Mutating a minibinder against Shewanella RNA 2',3'-cyclic phosphodiesterase

The target, RNA 2',3'-cyclic phosphodiesterase from Shewanella: MSKKLFLGFAPEPHNLAKLLRLQHELHPWLNRNAKPVAVANLHLTLAFLGQVPPTEMERLRKAVARLHKPAFSLTLDRLRHWSGPKILCLSGEATDPGLAALASDSQRLCHELGLHCSEQAFTPHISLFRKVKQAPEHKPEPLSLTPHKLHLYESLSAEDGVHYQIIESWELTSD

The starting design, a 77-residue minibinder: MLSREEILKELRKLSKKDLKHLKDEVFPAVDIGISGWLHPPTEEMTKVLNSVFGGGFSDDEEELKEFYKAIEEVLNE

Computed backbone of the complex, before any changes:
């Protein structure tokens, strides 16, 4: 009955098109068993919440609703290979003060609710491939993201893999 | 993947900070299948992962669950 939840952002259609082209450009240069992240699963994670029991869902939703959620800009301009987990991702820095504050506030929210709390610095990224053995030599065109909504995602396991379902959304606010 | 005792030996090479970081990254992979790590691994974490899994992070859920339990065991020492 517990739900596997995270907070995050979906790329807008024009960003998805660029991400798909980047995946296509990269794929021939990767090891044969590298697996592209499915288009429906491309996302930017803000905070992993872990397993949340039904009894905590209302507290969680209210706490997320109360977050200050400023609109932000983010540029992902580095192709990074994390060799331990074999993830190839497009990454950037959370230099926008609104995004930095939202990431920090989300960690505080997780801590206050007794949910999973990472002690590591926020490193915004979109995973592109799994099972990547070696970094390709490639300089990606920078990807600029300006999402309009924060989503609460449920991660669902199915026979054909993991699927992320948006179960609630909140608008980001302009200044 | 190494035996449990060999995994514990490898994990004891990491600082408590690195073990907590590793735990934070393995838990999503085990539990909810989020592609991509939330944070870059350190060099020492990468060495341990490569040793434990033989050059590839496992996509076997049971191996990842066993690895996660081993991390918790070392943290509680």
């Amino acid at each position: 009955m517990s739900k596997k939840l995270f907070l995050g952002f979906a790329p807008e259609p024009h960003n998805l098109a660029k991400l798909l082209r980047l995946q296509h450009e990269l794929h021939p240069w990767l090891n044969r068993n590298a697996k592209p992240v499915a288009v429906a699963n491309l996302h930017l994670t803000l905070a992993f919440l872990g397993q949340v029991p039904p009894t905590e869902m209302e507290r969680l939703r209210k706490a997320v609703a109360r977050l200050h959620k400023p609109a932000f800009s983010l540029t992902l301009d580095r192709l990074r290979h994390w060799s331990g987990p074999k993830i190839l991702c497009l990454s950037g820095e959370a230099t926008d003060p609104g995004l930095a504050a939202l990431a920090s506030d989300s960690q505080r929210l997780c801590h206050e609710l007794g949910l999973h709390c990472s002690e590591q610095a926020f490193t915004p990224h979109i995973s592109l491939f799994r099972k990547v053995k070696q970094a390709p030599e490639h300089k990606p065109e920078p990807l600029s993201l300006t999402p309009h909504k924060l989503h609460l995602y449920e991660s669902l396991s199915a026979e054909d893999g993991v699927h992320y379902q948006i179960i609630e959304s909140w608008e980001l606010t302009s200044d | 993947m190494l035996s449990r005792e060999e995994i514990l030996k490898e994990l004891r090479k990491l600082s408590k900070k690195d073990l907590k970081h590793l735990k934070d990254e393995v838990f999503p992979a085990v539990d909810i299948g989020i592609s991509g790590w939330l944070h870059p691994p350190t060099e020492e974490m990468t060495k341990v992962l490569n040793s434990v899994f033989g050059g590839g992070f496992s996509d076997d859920e049971e191996e990842l669950k066993e690895f996660y339990k081993a991390i918790e065991e070392v943290l509680n020492e």

The target's site consists of strands, carrying Lys4, Phe6, Thr45, Phe48, Trp82 and His125, and nearby loops, including Ser83 to Pro85 and His116 to Thr123. The binder lays its second helix against the target's Phe48, runs a loop past Thr45 and Trp82, and sets its third helix beside Ser83 and Gly84.

All structures and outcomes here are computed rather than measured, so real binding may differ. Each mutant is made from, and compared with, the best design so far, called the incumbent.

1. The mutation p.Ile32Tyr alters the second helix, where isoleucine rests on the target's Phe48 and hydrogen-bonds through its backbone to Ser155. Predicted affinity is about the same, and the starting design stays. Tyrosine touches the target's Lys4, Phe48 and Ser155 and bonds to the backbone of Leu5. These added contacts bring no clear benefit, perhaps because fitting the ring has a cost.

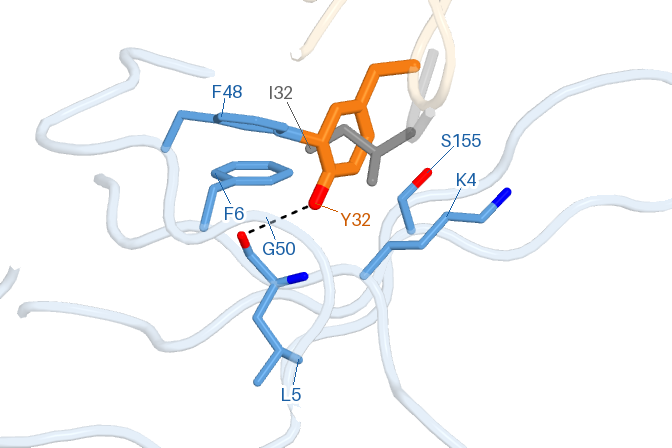
Close-up of p.Ile32Tyr, with the old side chain gray, the new one orange, and target residues, including Lys4, Leu5, Phe48 and Ser155, blue. Each close-up shows one of several predicted models, with close polar atoms joined by dashes; some don't hold up in repeat predictions, and the text doesn't count them.

2. In the binder's central loop, p.Pro40Tyr replaces a proline lying against the target's Trp82 and Thr123. The mutation is predicted to destabilize the complex and is dropped. The tyrosine cannot be placed reliably, so contacts offer no explanation. Proline restricts the backbone, and the loop may depend on that stiffness.

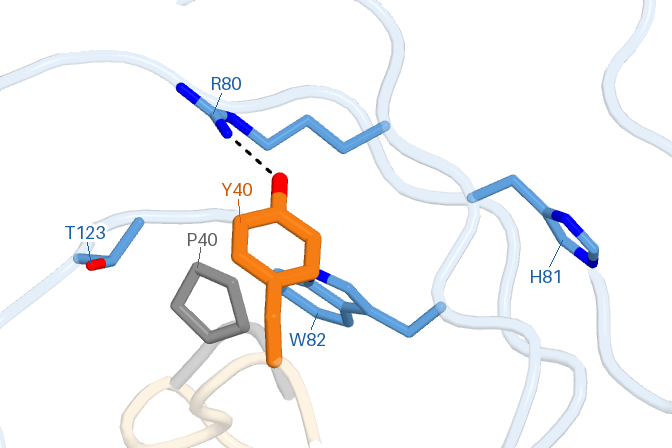
The mutation p.Pro40Tyr beside the target's Arg80, Trp82 and Thr123.

3. The mutation p.Thr46Asp changes a third-helix threonine that touches the target's Ser83. Predicted affinity increases greatly, and this mutant becomes the incumbent. Aspartate lies against the target's Ser83 and Gly84, hydrogen-bonding to the serine and to the glycine backbone. A carboxylate is a good acceptor for hydroxyl and backbone amide groups, which probably explains its fit to this loop.

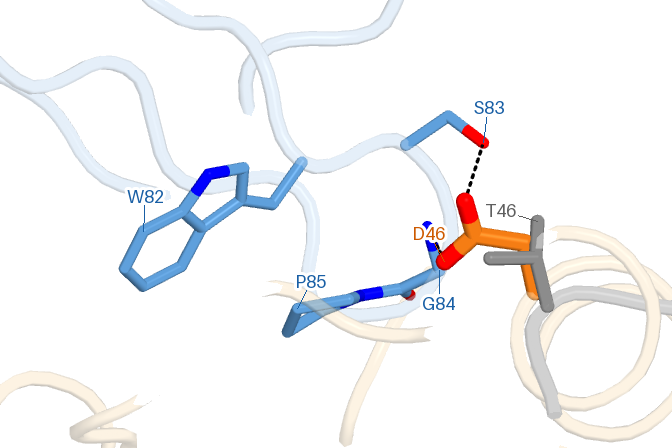
The mutation p.Thr46Asp with the target's Ser83, Gly84 and Pro85.

4. This mutant combines p.His21Ser and p.Asp31Leu in the second helix. The histidine contacts the target's Gln120, while the aspartate meets Lys4 and Phe48 and hydrogen-bonds to Gln51. The pair is predicted to stabilize the complex, and both are kept. Serine only grazes the target's Gln120; leucine covers Lys4, Phe48, Gly50 and Gln51, with a backbone hydrogen bond to Lys4. A nonpolar side chain may suit the aromatic neighbor better than a charge does, but neither mutation is tested alone.

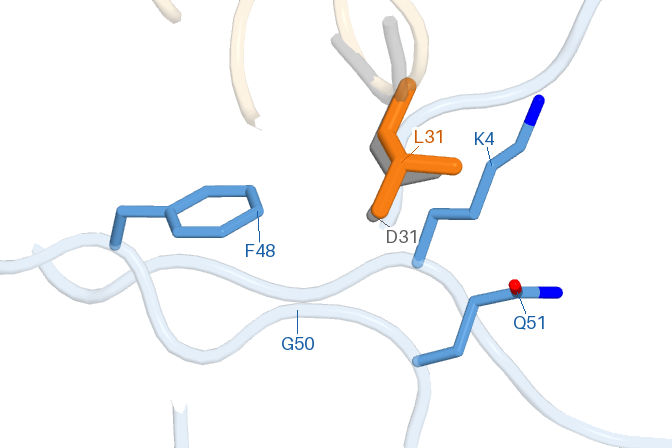
The mutation p.Asp31Leu among the target's Lys4, Phe48, Gly50 and Gln51.

5. The mutation p.Ile32Tyr returns in the new incumbent, whose isoleucine contacts the target's Phe6, Phe48 and Ser155 and bonds through its backbone to Tyr164. Predicted affinity decreases sharply, and the mutant is discarded. Tyrosine retains those partners, adds the target's Lys4 and Leu5, and bonds to the backbones of Leu5 and Gly50. The contacts do not explain the loss, though the ring may now be crowded beside the binder's Leu31. A mutation that is neutral in one background can be costly in another.

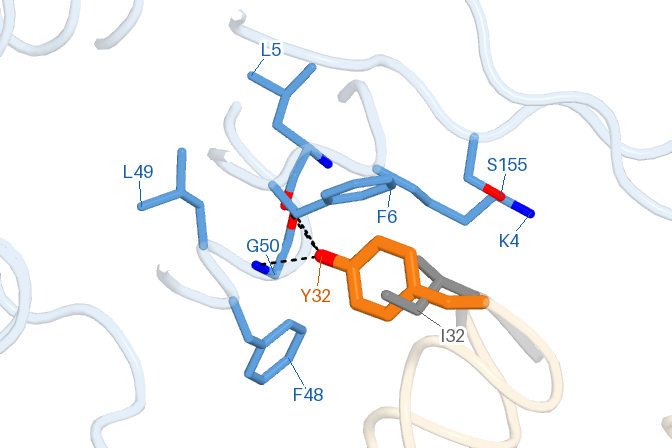
The mutation p.Ile32Tyr with the target's Leu5, Phe6, Phe48, Gly50 and Ser155.

6. With p.Pro28Ile, the second helix loses a proline that touches the target's Phe48 and His116. The change is predicted to stabilize the complex and is carried forward. Isoleucine contacts only the target's Phe48, so the gain does not come from new partners. It may come from restoring the backbone amide hydrogen that a helix normally uses, while keeping a nonpolar surface against the ring.

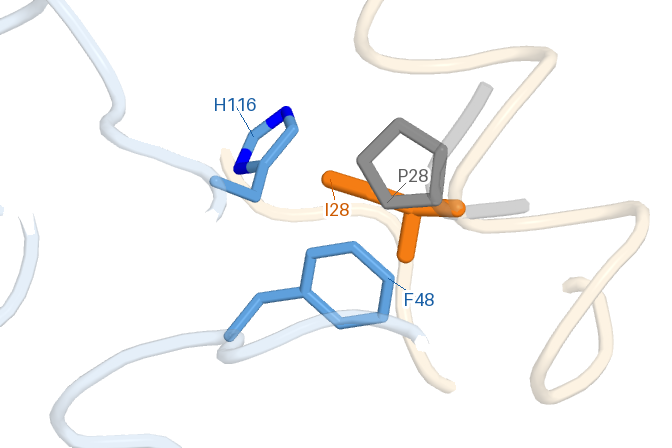
The mutation p.Pro28Ile next to the target's Phe48 and His116.

7. The loop mutations p.Pro40Met and p.Asp59Trp come together. The proline sits against the target's Trp82 and Thr123, and the aspartate forms salt bridges with Arg130 and Lys131. A large decrease in predicted affinity follows, and neither is kept. The modelled positions of both new side chains are uncertain. Lost loop rigidity and lost charge pairing are both plausible causes, and they cannot be separated here.

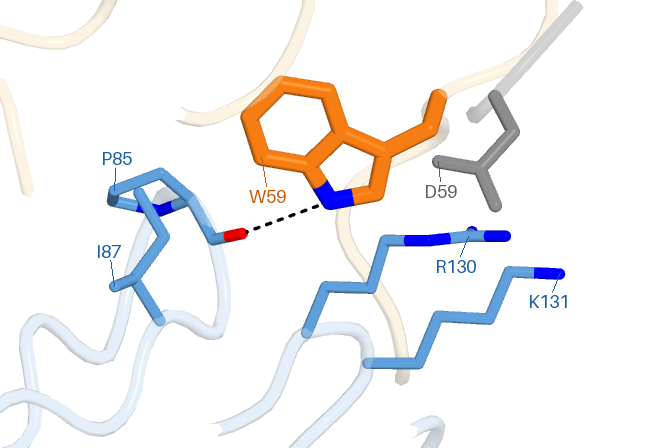
The mutation p.Asp59Trp near the target's Pro85, Ile87, Arg130 and Lys131.

8. This mutant pairs p.Gly36Asn, at a loop glycine that just brushes the target's Tyr164, with p.Leu49Phe, at a third-helix leucine resting on the target's Gly84. It is predicted to destabilize the complex strongly and is set aside. Asparagine hydrogen-bonds to the target's His43 and Thr45, and phenylalanine covers Gly84 and Pro85. However, the binder's Ile34, Pro41 and Asp46 lose packing against the target's Ile87, Pro85 and Gly84, respectively. Either larger residue might be displacing well-seated neighbors.

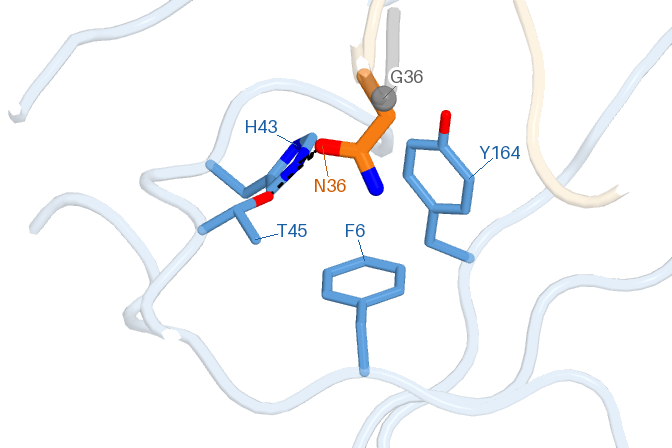
The mutation p.Gly36Asn with the target's His43, Thr45 and Tyr164.

9. The mutation p.Leu38His replaces a central-loop leucine in contact with the target's Thr45. Predicted affinity decreases greatly, so leucine stays. Histidine turns instead to the target's Phe48 and His125, hydrogen-bonding to the latter, while the binder's Leu31, Ile32 and Ile34 each lose some packing. The new bond apparently fails to repay the cost of enclosing a polar ring and disturbing the nonpolar residues nearby.

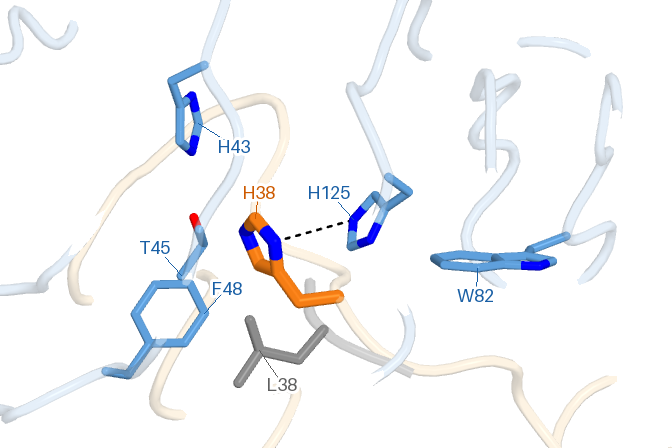
The mutation p.Leu38His among the target's Thr45, Phe48 and His125.

10. In the third helix, p.Asp46Ile exchanges the aspartate that hydrogen-bonds to the target's Ser83 and Gly84. This is predicted to destabilize the complex, and the incumbent stands. Isoleucine scarcely reaches either residue, and the binder's Asn50 also loses its bond to the target's Ser83. Since aspartate outperforms both threonine and isoleucine, the position seems to reward a strong hydrogen-bond acceptor.

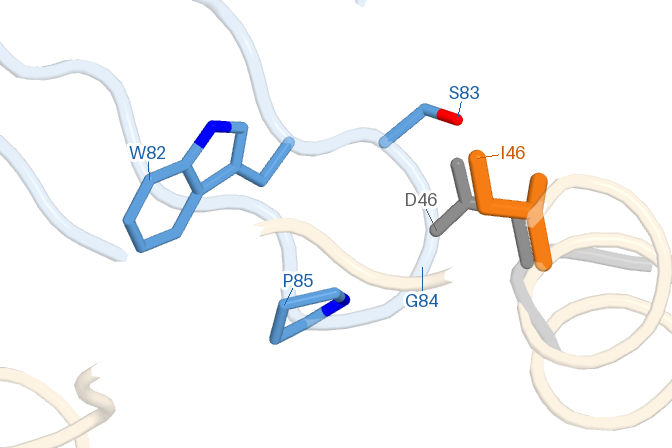
The mutation p.Asp46Ile beside the target's Ser83 and Gly84.

11. The mutation p.Gly55Ala adds a methyl group in the loop after the third helix, where glycine lies at the fringe of the target's Lys86 and Lys133. Predicted affinity is essentially unchanged, and glycine is retained. Alanine makes contact with the target's Lys133, but a small patch against a flexible lysine is probably worth little.

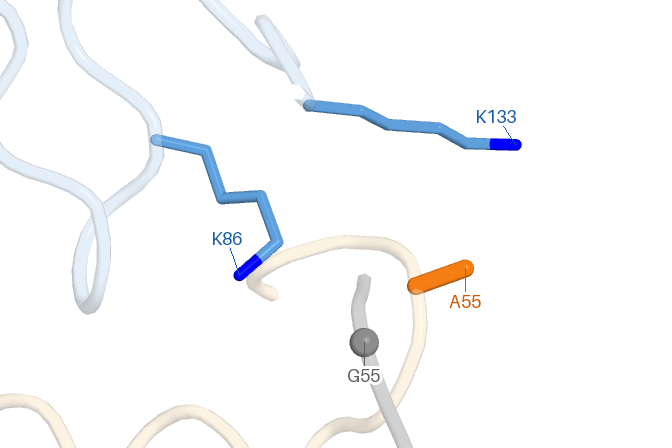
The mutation p.Gly55Ala near the target's Lys86 and Lys133.

12. Adjacent loop residues change in p.Ile34Tyr and p.Ser35Met. The isoleucine touches the target's Pro85, Ile87 and Arg130, and the serine touches Tyr164. The complex is predicted to be about as stable as before, and neither mutation is adopted. Tyrosine keeps the target's Pro85 and Ile87, while methionine extends across Val37, Asn41, Arg130 and Tyr164. The binder's Leu31 loses its backbone bond to the target's Lys4, so gains and losses may cancel.

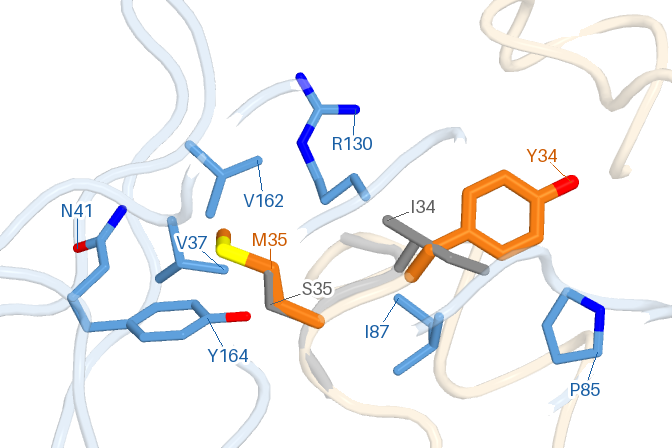
The mutations p.Ile34Tyr and p.Ser35Met with the target's Val37, Pro85, Ile87, Arg130 and Tyr164.

13. The second helix receives p.Phe27Tyr and p.Ile28Glu. Both old residues lean on the target's Phe48, and the phenylalanine also meets His116. Predicted affinity holds roughly steady, leaving the incumbent in place. Both new side chains contact the target's Phe48 and His116, and glutamate hydrogen-bonds to the histidine. That gain may be offset elsewhere, as the binder's Leu31 loses its bond to the target's Lys4, and the binder's Asp59 its salt bridge to the target's Lys131.

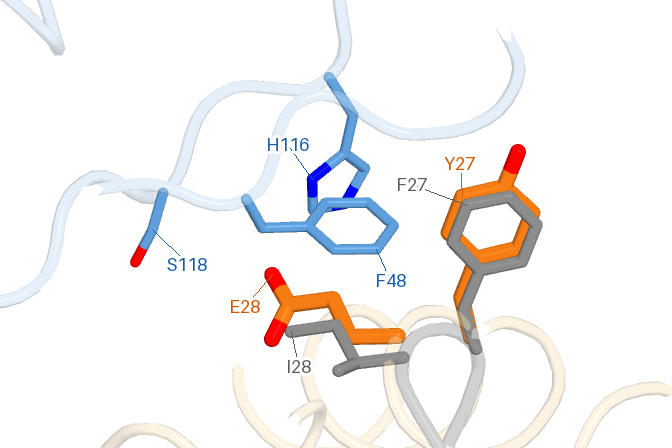
The mutations p.Phe27Tyr and p.Ile28Glu beside the target's Phe48, His116 and Ser118.

14. The mutation p.Pro40Tyr is tried in the current incumbent, where proline still lies against the target's Trp82 and Thr123. It is predicted to destabilize the complex severely and is rejected. This time the tyrosine can be placed, keeping both partners and adding the target's Arg80. Because the contacts survive, the likelier loss is the backbone shape that proline imposes, an inference consistent with every replacement tried here.

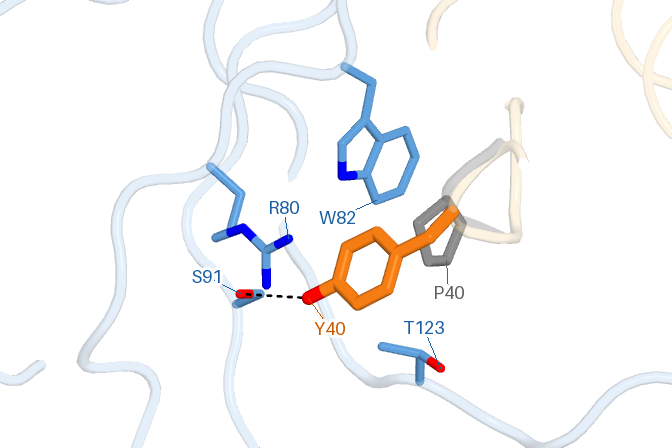
The mutation p.Pro40Tyr with the target's Arg80, Trp82, Ser91 and Thr123.

15. This mutant carries p.Ile32Phe and p.Asn50Gln. The isoleucine sits among the target's Phe6, Phe48 and Ser155, and the third-helix asparagine hydrogen-bonds to Ser83 and Lys86. Predicted affinity decreases steeply, and both are dropped. Phenylalanine additionally reaches the target's Lys4 and Leu5, whereas glutamine loses the asparagine's bonds and only skims Ser83 and Gly84. The ring may crowd the site, as suggested for tyrosine in mutant 5, but the lost polar bonds could equally be responsible.

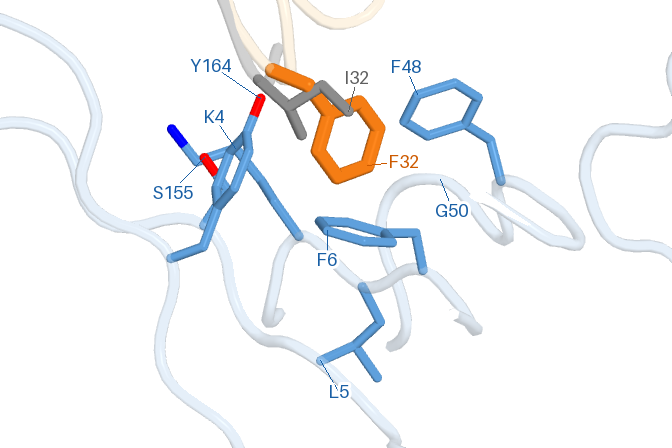
The mutation p.Ile32Phe among the target's Lys4, Leu5, Phe6, Phe48 and Ser155.

16. The mutation p.Glu25Leu removes a second-helix charge that is only marginally in contact with the target's Gln120. No appreciable change in affinity is predicted, and glutamate remains. Leucine is just as peripheral, which suggests that this side chain contributes little to the interface.

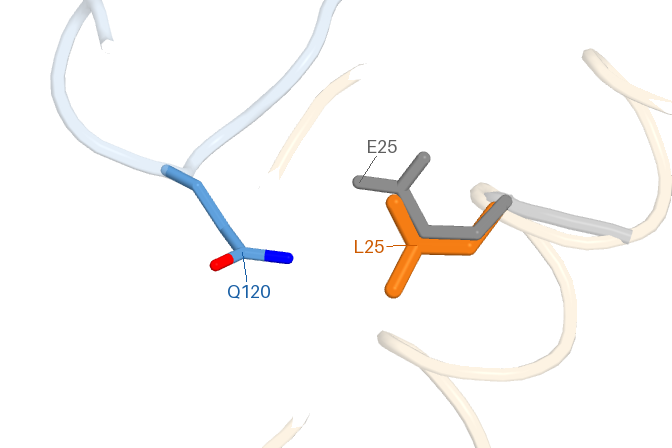
The mutation p.Glu25Leu near the target's Gln120.

17. In the same helix, p.Phe27Leu replaces the ring lying against the target's Phe48 and His116. Predicted affinity stays about level, and the mutation is not taken up. Leucine loses the target's Phe48 and hardly reaches His116. The ring appears dispensable, possibly because the binder's Ile28, Leu31 and Ile32 already cover that aromatic patch.

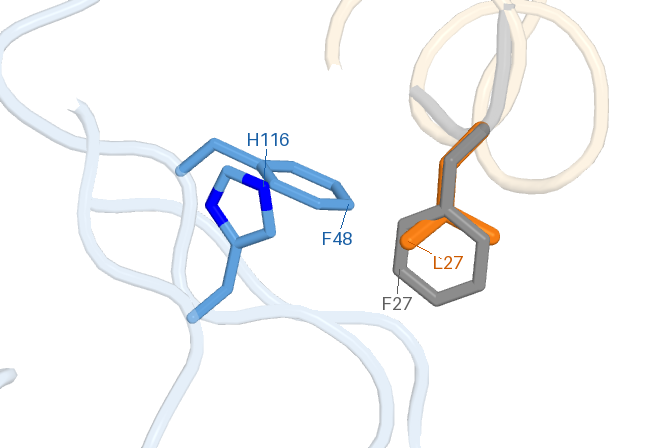
The mutation p.Phe27Leu next to the target's Phe48 and His116.

18. The mutation p.Gly56Tyr falls in the loop after the third helix, where glycine makes glancing contact with the target's Lys86. It is predicted neither to stabilize nor to destabilize the complex noticeably, so the incumbent is unchanged. Despite its size, tyrosine engages that lysine no further, and probably points mostly into solvent.

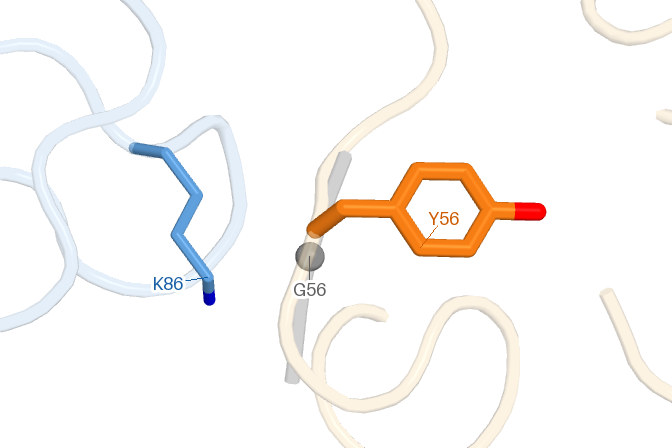
The mutation p.Gly56Tyr near the target's Lys86.

The best design overall carries p.His21Ser, p.Pro28Ile, p.Asp31Leu and p.Thr46Asp. Its predicted affinity is far higher than that of the start, and its interface is modelled with confidence.

Its sequence: MLSREEILKELRKLSKKDLKSLKDEVFIAVLIGISGWLHPPTEEMDKVLNSVFGGGFSDDEEELKEFYKAIEEVLNE

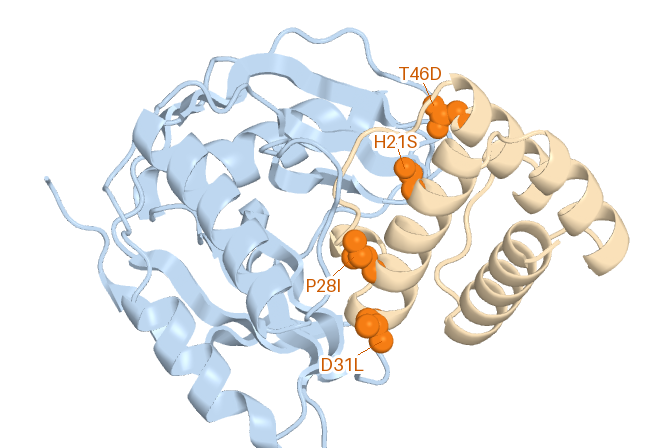
The whole final complex, with the target pale blue, the binder pale orange, and side chains that differ from the start as orange spheres.

Against this target, the predictions favor a nonpolar helix face over the target's Phe48, supplied by the binder's Phe27, Ile28, Leu31 and Ile32. Binder position 27 tolerates leucine, and position 28 does better with isoleucine than with proline. Position 32 is best left as isoleucine, since mutants with an aromatic ring there are neutral at best. At the target's Ser83 to Lys86, the preference is for short polar side chains. Aspartate at binder position 46 gives the largest predicted gain from a single mutation, and the binder's Asn50 adds hydrogen bonds beside it.

In the binder's central loop, the predictions favor Pro40 against the target's Trp82 and Thr123, and Leu38 against the target's Thr45. The binder's Trp37, His39 and Pro41 also line the interface but are untested. An acid at binder position 59, facing the target's Arg130 and Lys131, looks worth keeping, although it is never changed alone. The substitutions tried at the peripheral binder positions 25, 55 and 56 offer no predicted gain. The changes to avoid are replacing the binder's Pro40, making its Asp46 nonpolar, and introducing side chains that win new contacts while loosening those of their neighbors.